# Shaping a minibinder against a bacterial cupin

The starting design is a 67-residue minibinder that lays its third strand alongside a strand of its target, a bacterial protein of the quercetin dioxygenase-like cupin family. All structures and binding outcomes here are computed, not measured.

Target sequence: MPDLATALARTHTHETEKTDWGRLVWMVSGKLGNSTTMTLGRCYIEPGMENPRHYHPNCDEILHVLQGTIDHSFDDETVRMNAGDTISIPQGVFHNARNVGTDVAIFVISFSTPDRQVIGEN

Starting binder: SARIARLPTLLPYKDEDGEPREYPVEFIYDADKDKLYTKYTNTPSKEIMKKLKEVREEVKNLLKSLF

A model of the two together, with the target as the first chain:
């Protein structure tokens, strides 16, 4: 039986992954021990920066913009997303986010797996 | 698929301070699409991305030779 102590992820239990373009903050995952079915994180992208294009071979992703403006690629298309916008990214679709604003872009990312895999375009 | 080749390896690179490091990675060649993909273990740094770009054609040709 899962219990509240395992289910609750206070800020001090989050795992931060620093990157060249910003950071990822992992709140729920199999690695963190607080889900067997999904992953939840926050992504921060600095102005003018972007993450590399990639896809997930083992899950769908939902991305919801909390702050800023990004150009989000979706295979061969690109869409501009503002705070409040949400995109559902199917398994296998190449995507990335480029911060086209002047402040840090922040978005929530969720994955239909406890163990997200990442395949890069090159 | 029967047309996929995979190569797990430790990719040597130099970090931002010039120190030798290794990045665990898996290259995946899809013979039907004639494309090479990279399965990351964690978010690659710009130094790792540079090394991946440098070795891409050699690794692709190696895996392509299996078909």
């Amino acid at each position: 039986m899962p219990d509240l102590a395992t289910a609750l992820a206070r800020t001090h239990t989050h795992e931060t992954e620093k990157t060249d373009w910003g950071r990822l903050v992992w709140m729920v995952s199999g690695k963190l021990g607080n889900s067997t079915t999904m992953t939840l994180g926050r992504c921060y992208i600095e102005p003018g920066m972007e993450n590399p294009r990639h896809y997930h071979p083992n899950c769908d992703e939902i991305l919801h913009v909390l702050q800023g403006t990004i150009d989000h690629s979706f295979d061969d298309e690109t869409v501009r997303m503002n705070a409040g916008d949400t995109i559902s990214i199917p398994q296998g679709v190449f995507h990335n986010a480029r911060n086209v604003g002047t402040d840090v872009a922040i978005f929530v990312i969720s994955f239909s797996t406890p163990d997200r895999q990442v395949i890069g375009e090159n | 698929s029967a047309r996929i080749a995979r190569l797990p390896t430790l990719l040597p690179y130099k970090d931002e301070d010039g120190e030798p490091r290794e990045y665990p990675v898996e290259f995946i060649y899809d013979a039907d699409k004639d494309k090479l993909y990279t399965k990351y273990t964690n978010t690659p740094s710009k130094e790792i991305m540079k090394k991946l770009k440098e070795v891409r054609e050699e690794v692709k040709n190696l895996l392509k030779s299996l078909f």

Binder Thr38 and Tyr40 form backbone hydrogen bonds with target Gly120 and Val118, respectively. Beside them, binder Tyr37 rests on target Phe94 and Ile119, and binder Lys39 on target Gln117 and Ile119. In the following loop, binder Thr43 hydrogen-bonds to target Glu17. The binder's helix then brings Lys46 and Glu47 to target Asp20, Met49 to target Pro52, and Arg56 to target Asn122.

## Round 1: Lys39Gln and Lys46Tyr

Here Lys39Gln and Lys46Tyr are examined together, and predicted binding is diminished. The strand lysine lay against target Gln117 and Ile119, while the helix lysine met target Asp20 through packing and a backbone hydrogen bond. The variant cannot be placed reliably, so neither substitution can be singled out. The starting design remains the current lead.

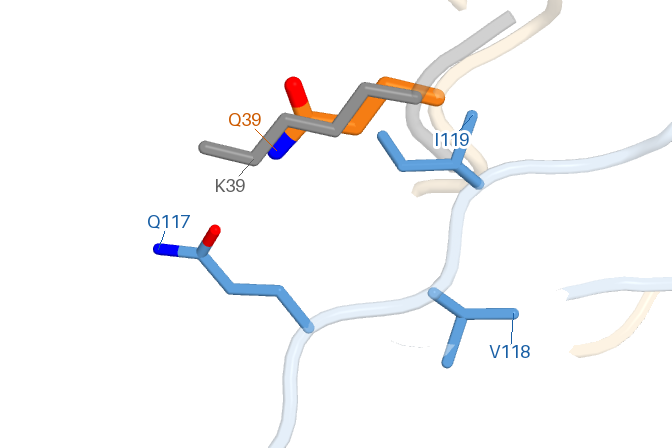
Lys39Gln beside target Gln117, Val118 and Ile119, with the old side chain gray, the new one orange and target residues blue. Only one of the repeated predictions is pictured each time, with dashes for its possible hydrogen bonds; the text goes by what most predictions agree on, which may be fewer bonds.

## Round 2: Tyr37Phe

Tyr37Phe is expected to leave the complex about as stable as before. The ring keeps its place on target Phe94 and Ile119 and also reaches target Tyr55. This suggests that the hydroxyl contributes little on this largely hydrophobic patch. The current lead keeps its tyrosine.

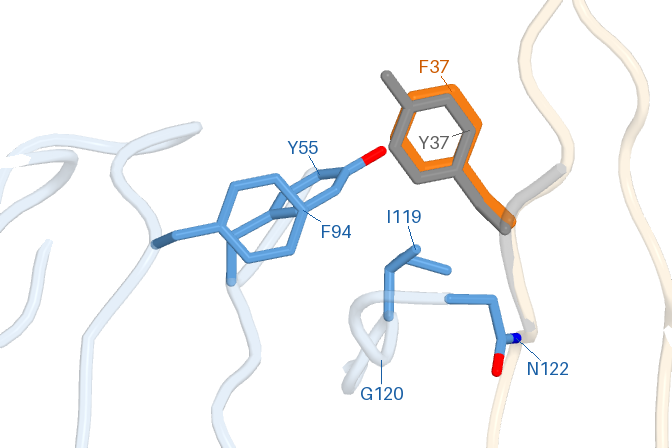
Tyr37Phe with target Tyr55, Phe94 and Ile119.

## Round 3: Ile28Asn and Tyr37Ser

With Ile28Asn and Tyr37Ser, modelled binding weakens sharply. Ile28, on the binder's second strand, only grazed target Ile119, whereas binder Tyr37 covered both that residue and target Phe94. No dependable pose emerges. Small polar side chains probably cover this patch poorly, though their separate costs are unknown, and neither is kept.

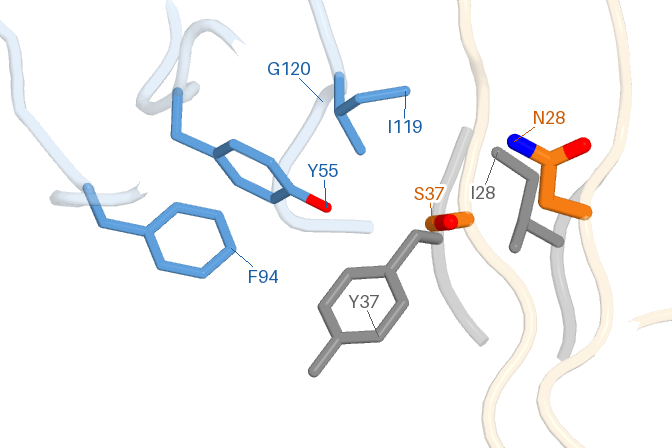
Tyr37Ser and Ile28Asn near target Tyr55, Phe94 and Ile119.

## Round 4: Tyr37Arg, Tyr40His and Thr43Ser

The predicted effect of Tyr37Arg, Tyr40His and Thr43Ser on binding is strongly negative. They alter, respectively, the ring on target Phe94 and Ile119, the ring on target Val118 and Gly120, and the loop residue bonded to target Glu17. Lost nonpolar packing is a plausible cause, but the new arrangement is too uncertain to show it.

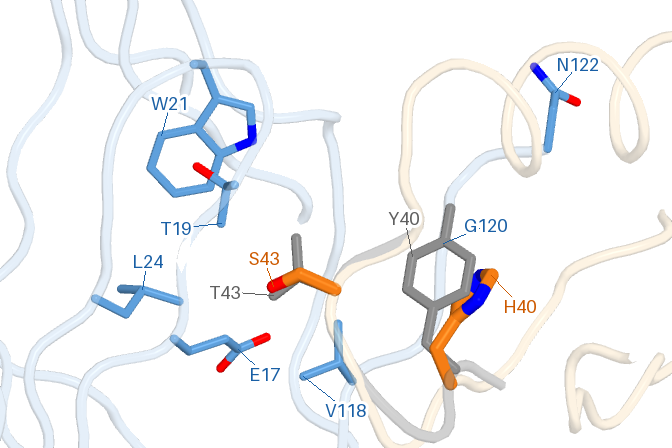
Tyr40His and Thr43Ser, overlaid on the earlier pose, with target Glu17, Trp21, Val118 and Gly120.

## Round 5: Lys39Val

Lys39Val is examined alone, and computed binding is greatly diminished. Lysine stretched along target Gln117 and Ile119, while the valine variant finds no convincing placement. Valine usually suits a strand, so the trouble may be its branched bulk close to the paired backbones. The starting design still leads.

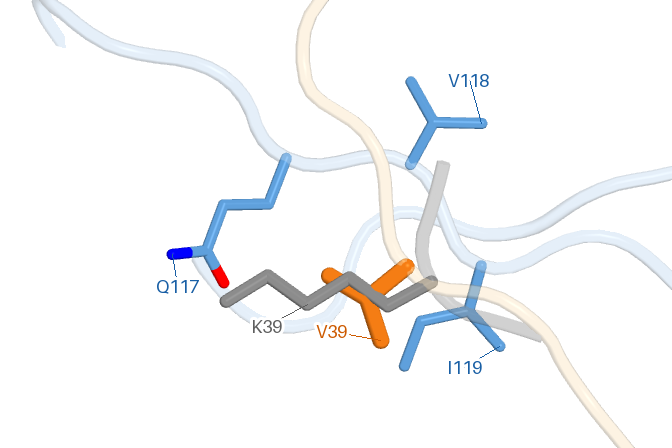
Lys39Val opposite target Gln117, Val118 and Ile119.

## Round 6: Lys46Ala

Lys46Ala is expected to strengthen the complex considerably, and it becomes the current lead. Alanine still sits against target Asp20, although the backbone hydrogen bond goes.

Removing a lysine beside an aspartate might look costly, but the surrounding contacts shift too. Binder Glu47 is no longer close to the like charge of target Asp20, binder Thr43 trades packing on target Thr19 and Trp21 for Glu17 and Leu24, and binder Tyr37 gains target Glu121. The small, helix-friendly alanine probably lets this region settle more comfortably.

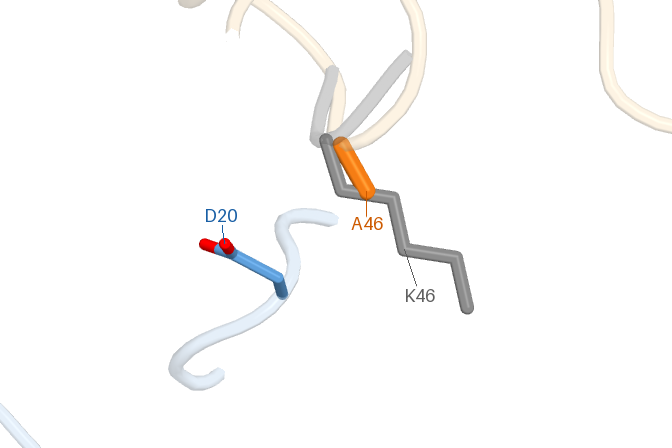
Lys46Ala beside target Asp20, with the old binder overlaid on the new pose.

## Round 7: Ile28Leu, Thr38Ile and Lys39Gly

With Ile28Leu, Thr38Ile and Lys39Gly, predicted binding improves, and all three are carried forward. Binder Leu28 makes fuller contact with target Ile119. Binder Ile38 retains the backbone bond to target Gly120 and adds packing there and on target Asn122, while binder Tyr40 loses its contact with that glycine. Binder Gly39 only brushes target Val118 and Ile119. This round alone cannot divide the credit.

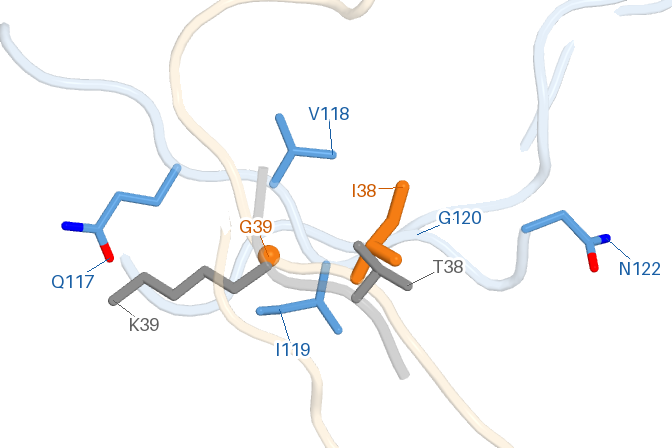
Thr38Ile and Lys39Gly along target Gln117 to Gly120 and Asn122.

## Round 8: Gly39Lys

The modelled effect of Gly39Lys on binding is strongly negative. The restored lysine leans on target Ile119, and packing against target Gly120 passes from binder Ile38 back to Tyr40. This reversal isolates the value of glycine, which stays. Together with the valine result, it suggests that a side chain here hinders the fit between the strands.

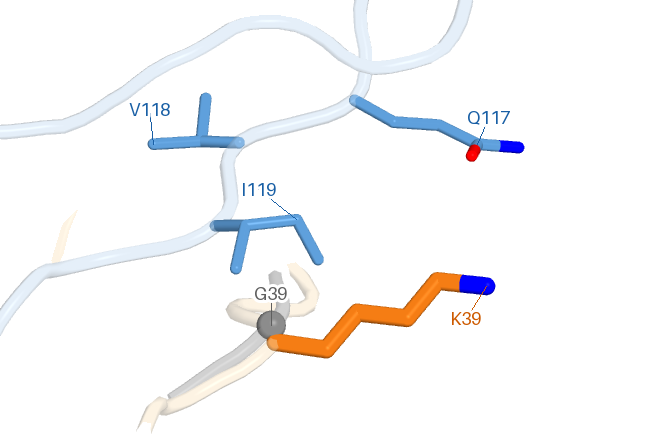
Gly39Lys with target Gln117, Val118 and Ile119.

## Round 9: Leu36Ser

Here Leu36Ser is examined, and predicted binding falls steeply. Both residues make only glancing contact with target Glu121, yet binder Ile38 loses its packing on target Gly120 and Asn122, and binder Thr43 loses target Leu24. The leucine, which is retained, may act indirectly by supporting the binder's third strand.

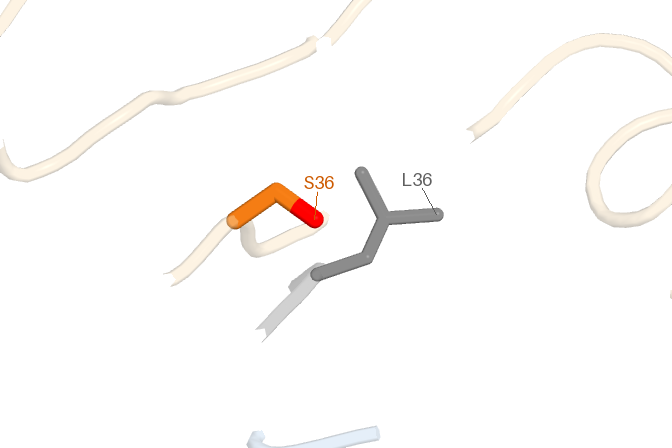
Leu36Ser, with no target residue near enough to be drawn.

## Round 10: Leu36Phe, Tyr37Glu and Ala46Ser

Leu36Phe, Tyr37Glu and Ala46Ser are expected to weaken the complex severely. Binder Leu36 was peripheral, Ala46 touched target Asp20, and binder Tyr37 spanned target Phe94 and Ile119 through Glu121. A carboxylate seems ill suited to a hydrophobic patch bordered by an acid, but with three changes and no trustworthy pose, that remains an inference.

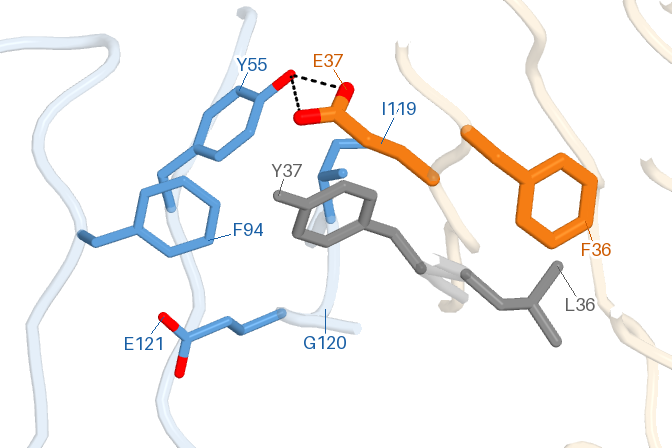
Tyr37Glu and Leu36Phe near target Phe94, Ile119 and Glu121.

## Round 11: Leu28Ile, Ile38Glu and Ala46Lys

With Leu28Ile, Ile38Glu and Ala46Lys, computed binding weakens greatly. Binder Ile28 scarcely reaches target Ile119, and binder Glu38 keeps the backbone bond to target Gly120 without isoleucine's packing. Binder Lys46 regains its backbone bond to target Asp20, while binder Thr43 loses packing on target Glu17 and Leu24. A new backbone bond between binder Leu36 and target Asn122 apparently cannot compensate.

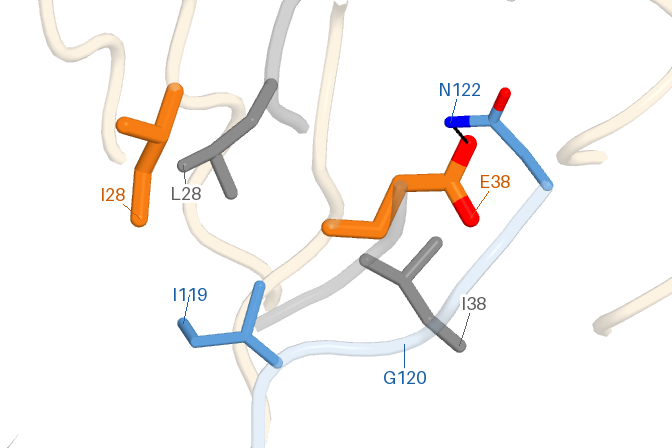
Ile38Glu and Leu28Ile with target Ile119, Gly120 and Asn122.

## Round 12: Ile38Gln and Arg56His

The effect of Ile38Gln and Arg56His on predicted binding is strongly negative. Binder Gln38 preserves the strand pairing and hydrogen-bonds to the backbone of target Asn122, but gives up packing on target Gly120. Binder Arg56 has no stable contact in the current lead, and histidine merely skims target Asn122. Binder Ala46 gains a backbone bond to target Asp20 as binder Thr43 again loses its packing. Extra hydrogen bonds seem a poor exchange for that fit.

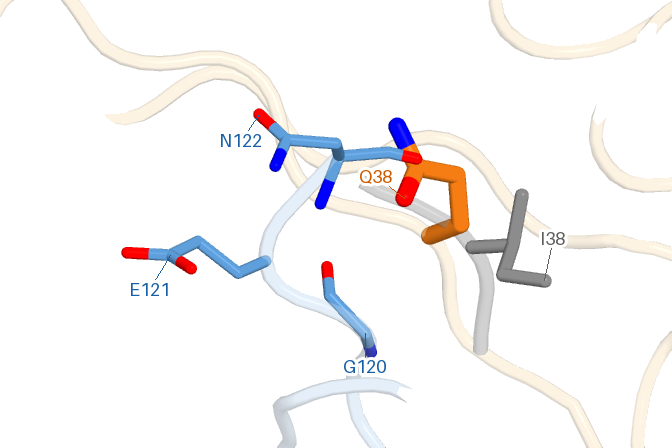
Ile38Gln beside target Gly120, Glu121 and Asn122.

## Round 13: Thr41His

Thr41His is examined next, and modelled binding is diminished. This loop threonine lightly touched target Arg116 and Gln117, whereas histidine hydrogen-bonds to target Asp115 and lies against Gln117. These richer contacts do not explain the decline. Threonine stays.

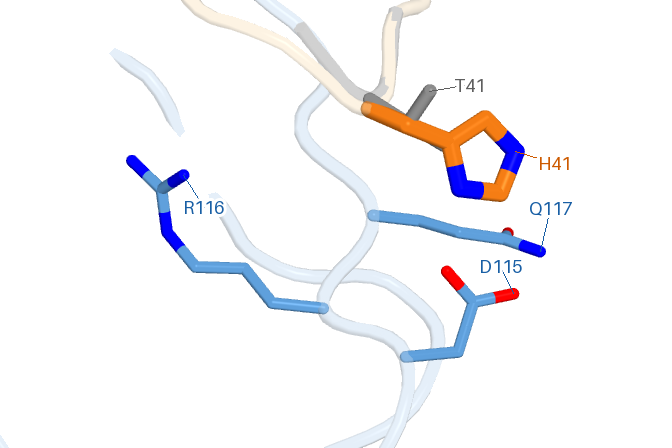
Thr41His with target Asp115, Arg116 and Gln117.

## Round 14: Tyr40Phe

Tyr40Phe is expected to weaken the complex substantially, and the variant has no well-defined position on the target. Tyrosine paired with target Val118 through the backbone and rested against it, both of which phenylalanine could in principle do. The hydroxyl therefore appears important, for a reason these contacts do not reveal.

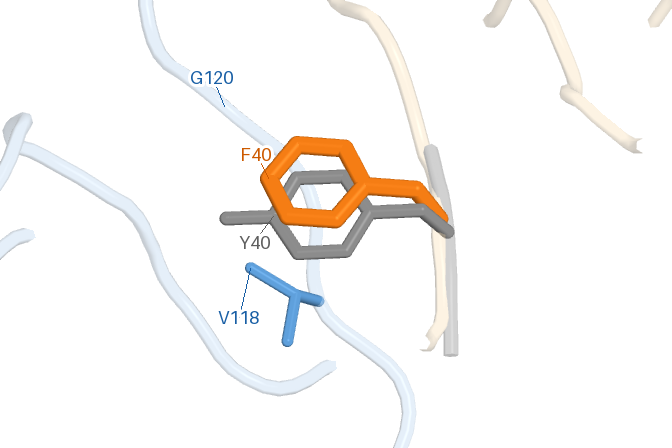
Tyr40Phe next to target Val118 and Gly120.

## Round 15: Met49Thr and Arg56His

With Met49Thr and Arg56His, predicted binding improves, and both helix substitutions enter the current lead. Binder position 49 swaps a faint contact with target Asn122 for one with target Asp20. Binder His56 hydrogen-bonds to target Asn122 where arginine had no steady partner, although binder Ile38 loses packing on target Gly120. The new bond may help, but neither substitution is tested alone, and His56 also appeared in the unfavorable pair of round 12.

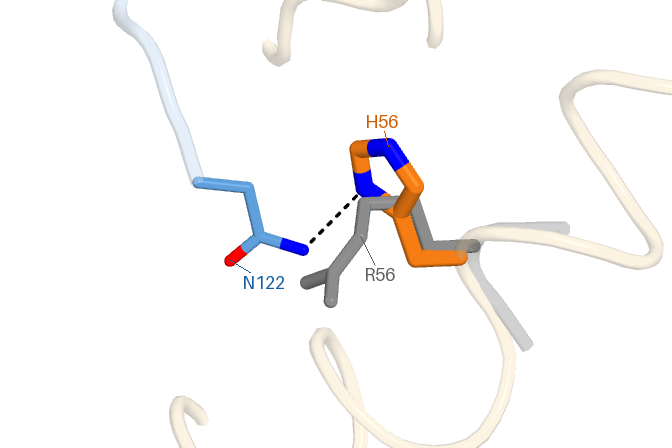
Arg56His beside target Asn122.

## Round 16: Tyr37His, Thr41Ile and Thr43Lys

The computed effect of Tyr37His, Thr41Ile and Thr43Lys on binding is strongly negative, and none is kept. Binder Thr41 had only marginal contacts. Histidine offers target Phe94 and Ile119 a smaller, more polar ring, and lysine may be too long to reproduce threonine's fit against target Glu17 and Leu24. Without a reliable pose, both explanations are tentative.

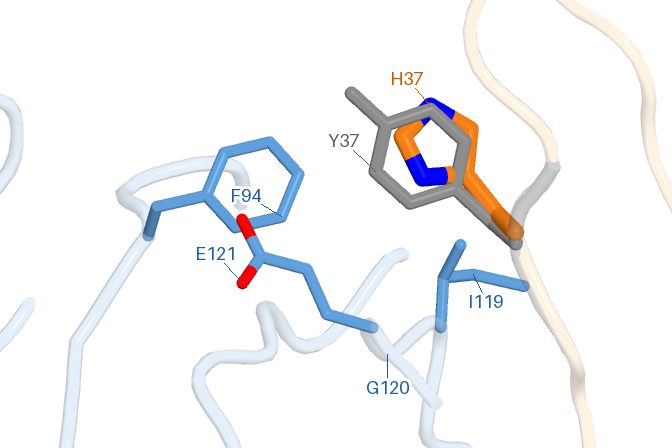
Tyr37His, overlaid on the earlier pose, with target Phe94, Ile119, Gly120 and Glu121.

## The final design and what the target wants

The best design comes from round 15 and is predicted to bind far better than the start, with a confidently modelled interface. It carries Ile28Leu, Thr38Ile, Lys39Gly, Lys46Ala, Met49Thr and Arg56His.

Final binder: SARIARLPTLLPYKDEDGEPREYPVEFLYDADKDKLYIGYTNTPSAEITKKLKEVHEEVKNLLKSLF

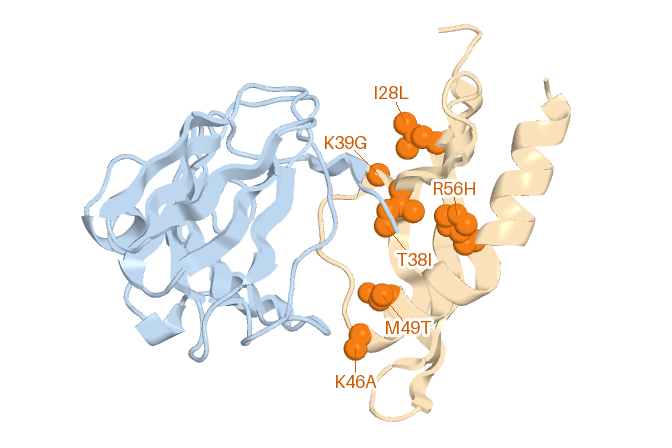
The final complex, with the target pale blue, the binder pale orange and side chains that differ from the start as orange spheres.

The predictions favor a binder strand paired with target Val118 and Gly120, with isoleucine at binder position 38, glycine at 39 and tyrosine at 40. They favor tyrosine or phenylalanine at binder position 37 over target Phe94 and Ile119, with binder Leu28 alongside and Leu36 as likely support.

Beyond the strand, they favor binder Thr43 against target Glu17 and Leu24, and a compact alanine at binder position 46 beside target Asp20. Polar contacts complete the modelled interface: binder Lys35 forms a salt bridge with target Glu121, and binder Asn42 and His56 hydrogen-bond to target Lys31 and Asn122, though their individual worth is untested.

The clearest things to avoid in the binder are lysine or valine at 39, lysine at 46, serine at 36, phenylalanine at 40 and, less severely, histidine at 41. Polar replacements at 37 and 38 also fare poorly, though they are only tried in combinations. Overall, the predictions reward a close fit along the strand more consistently than added hydrogen bonds.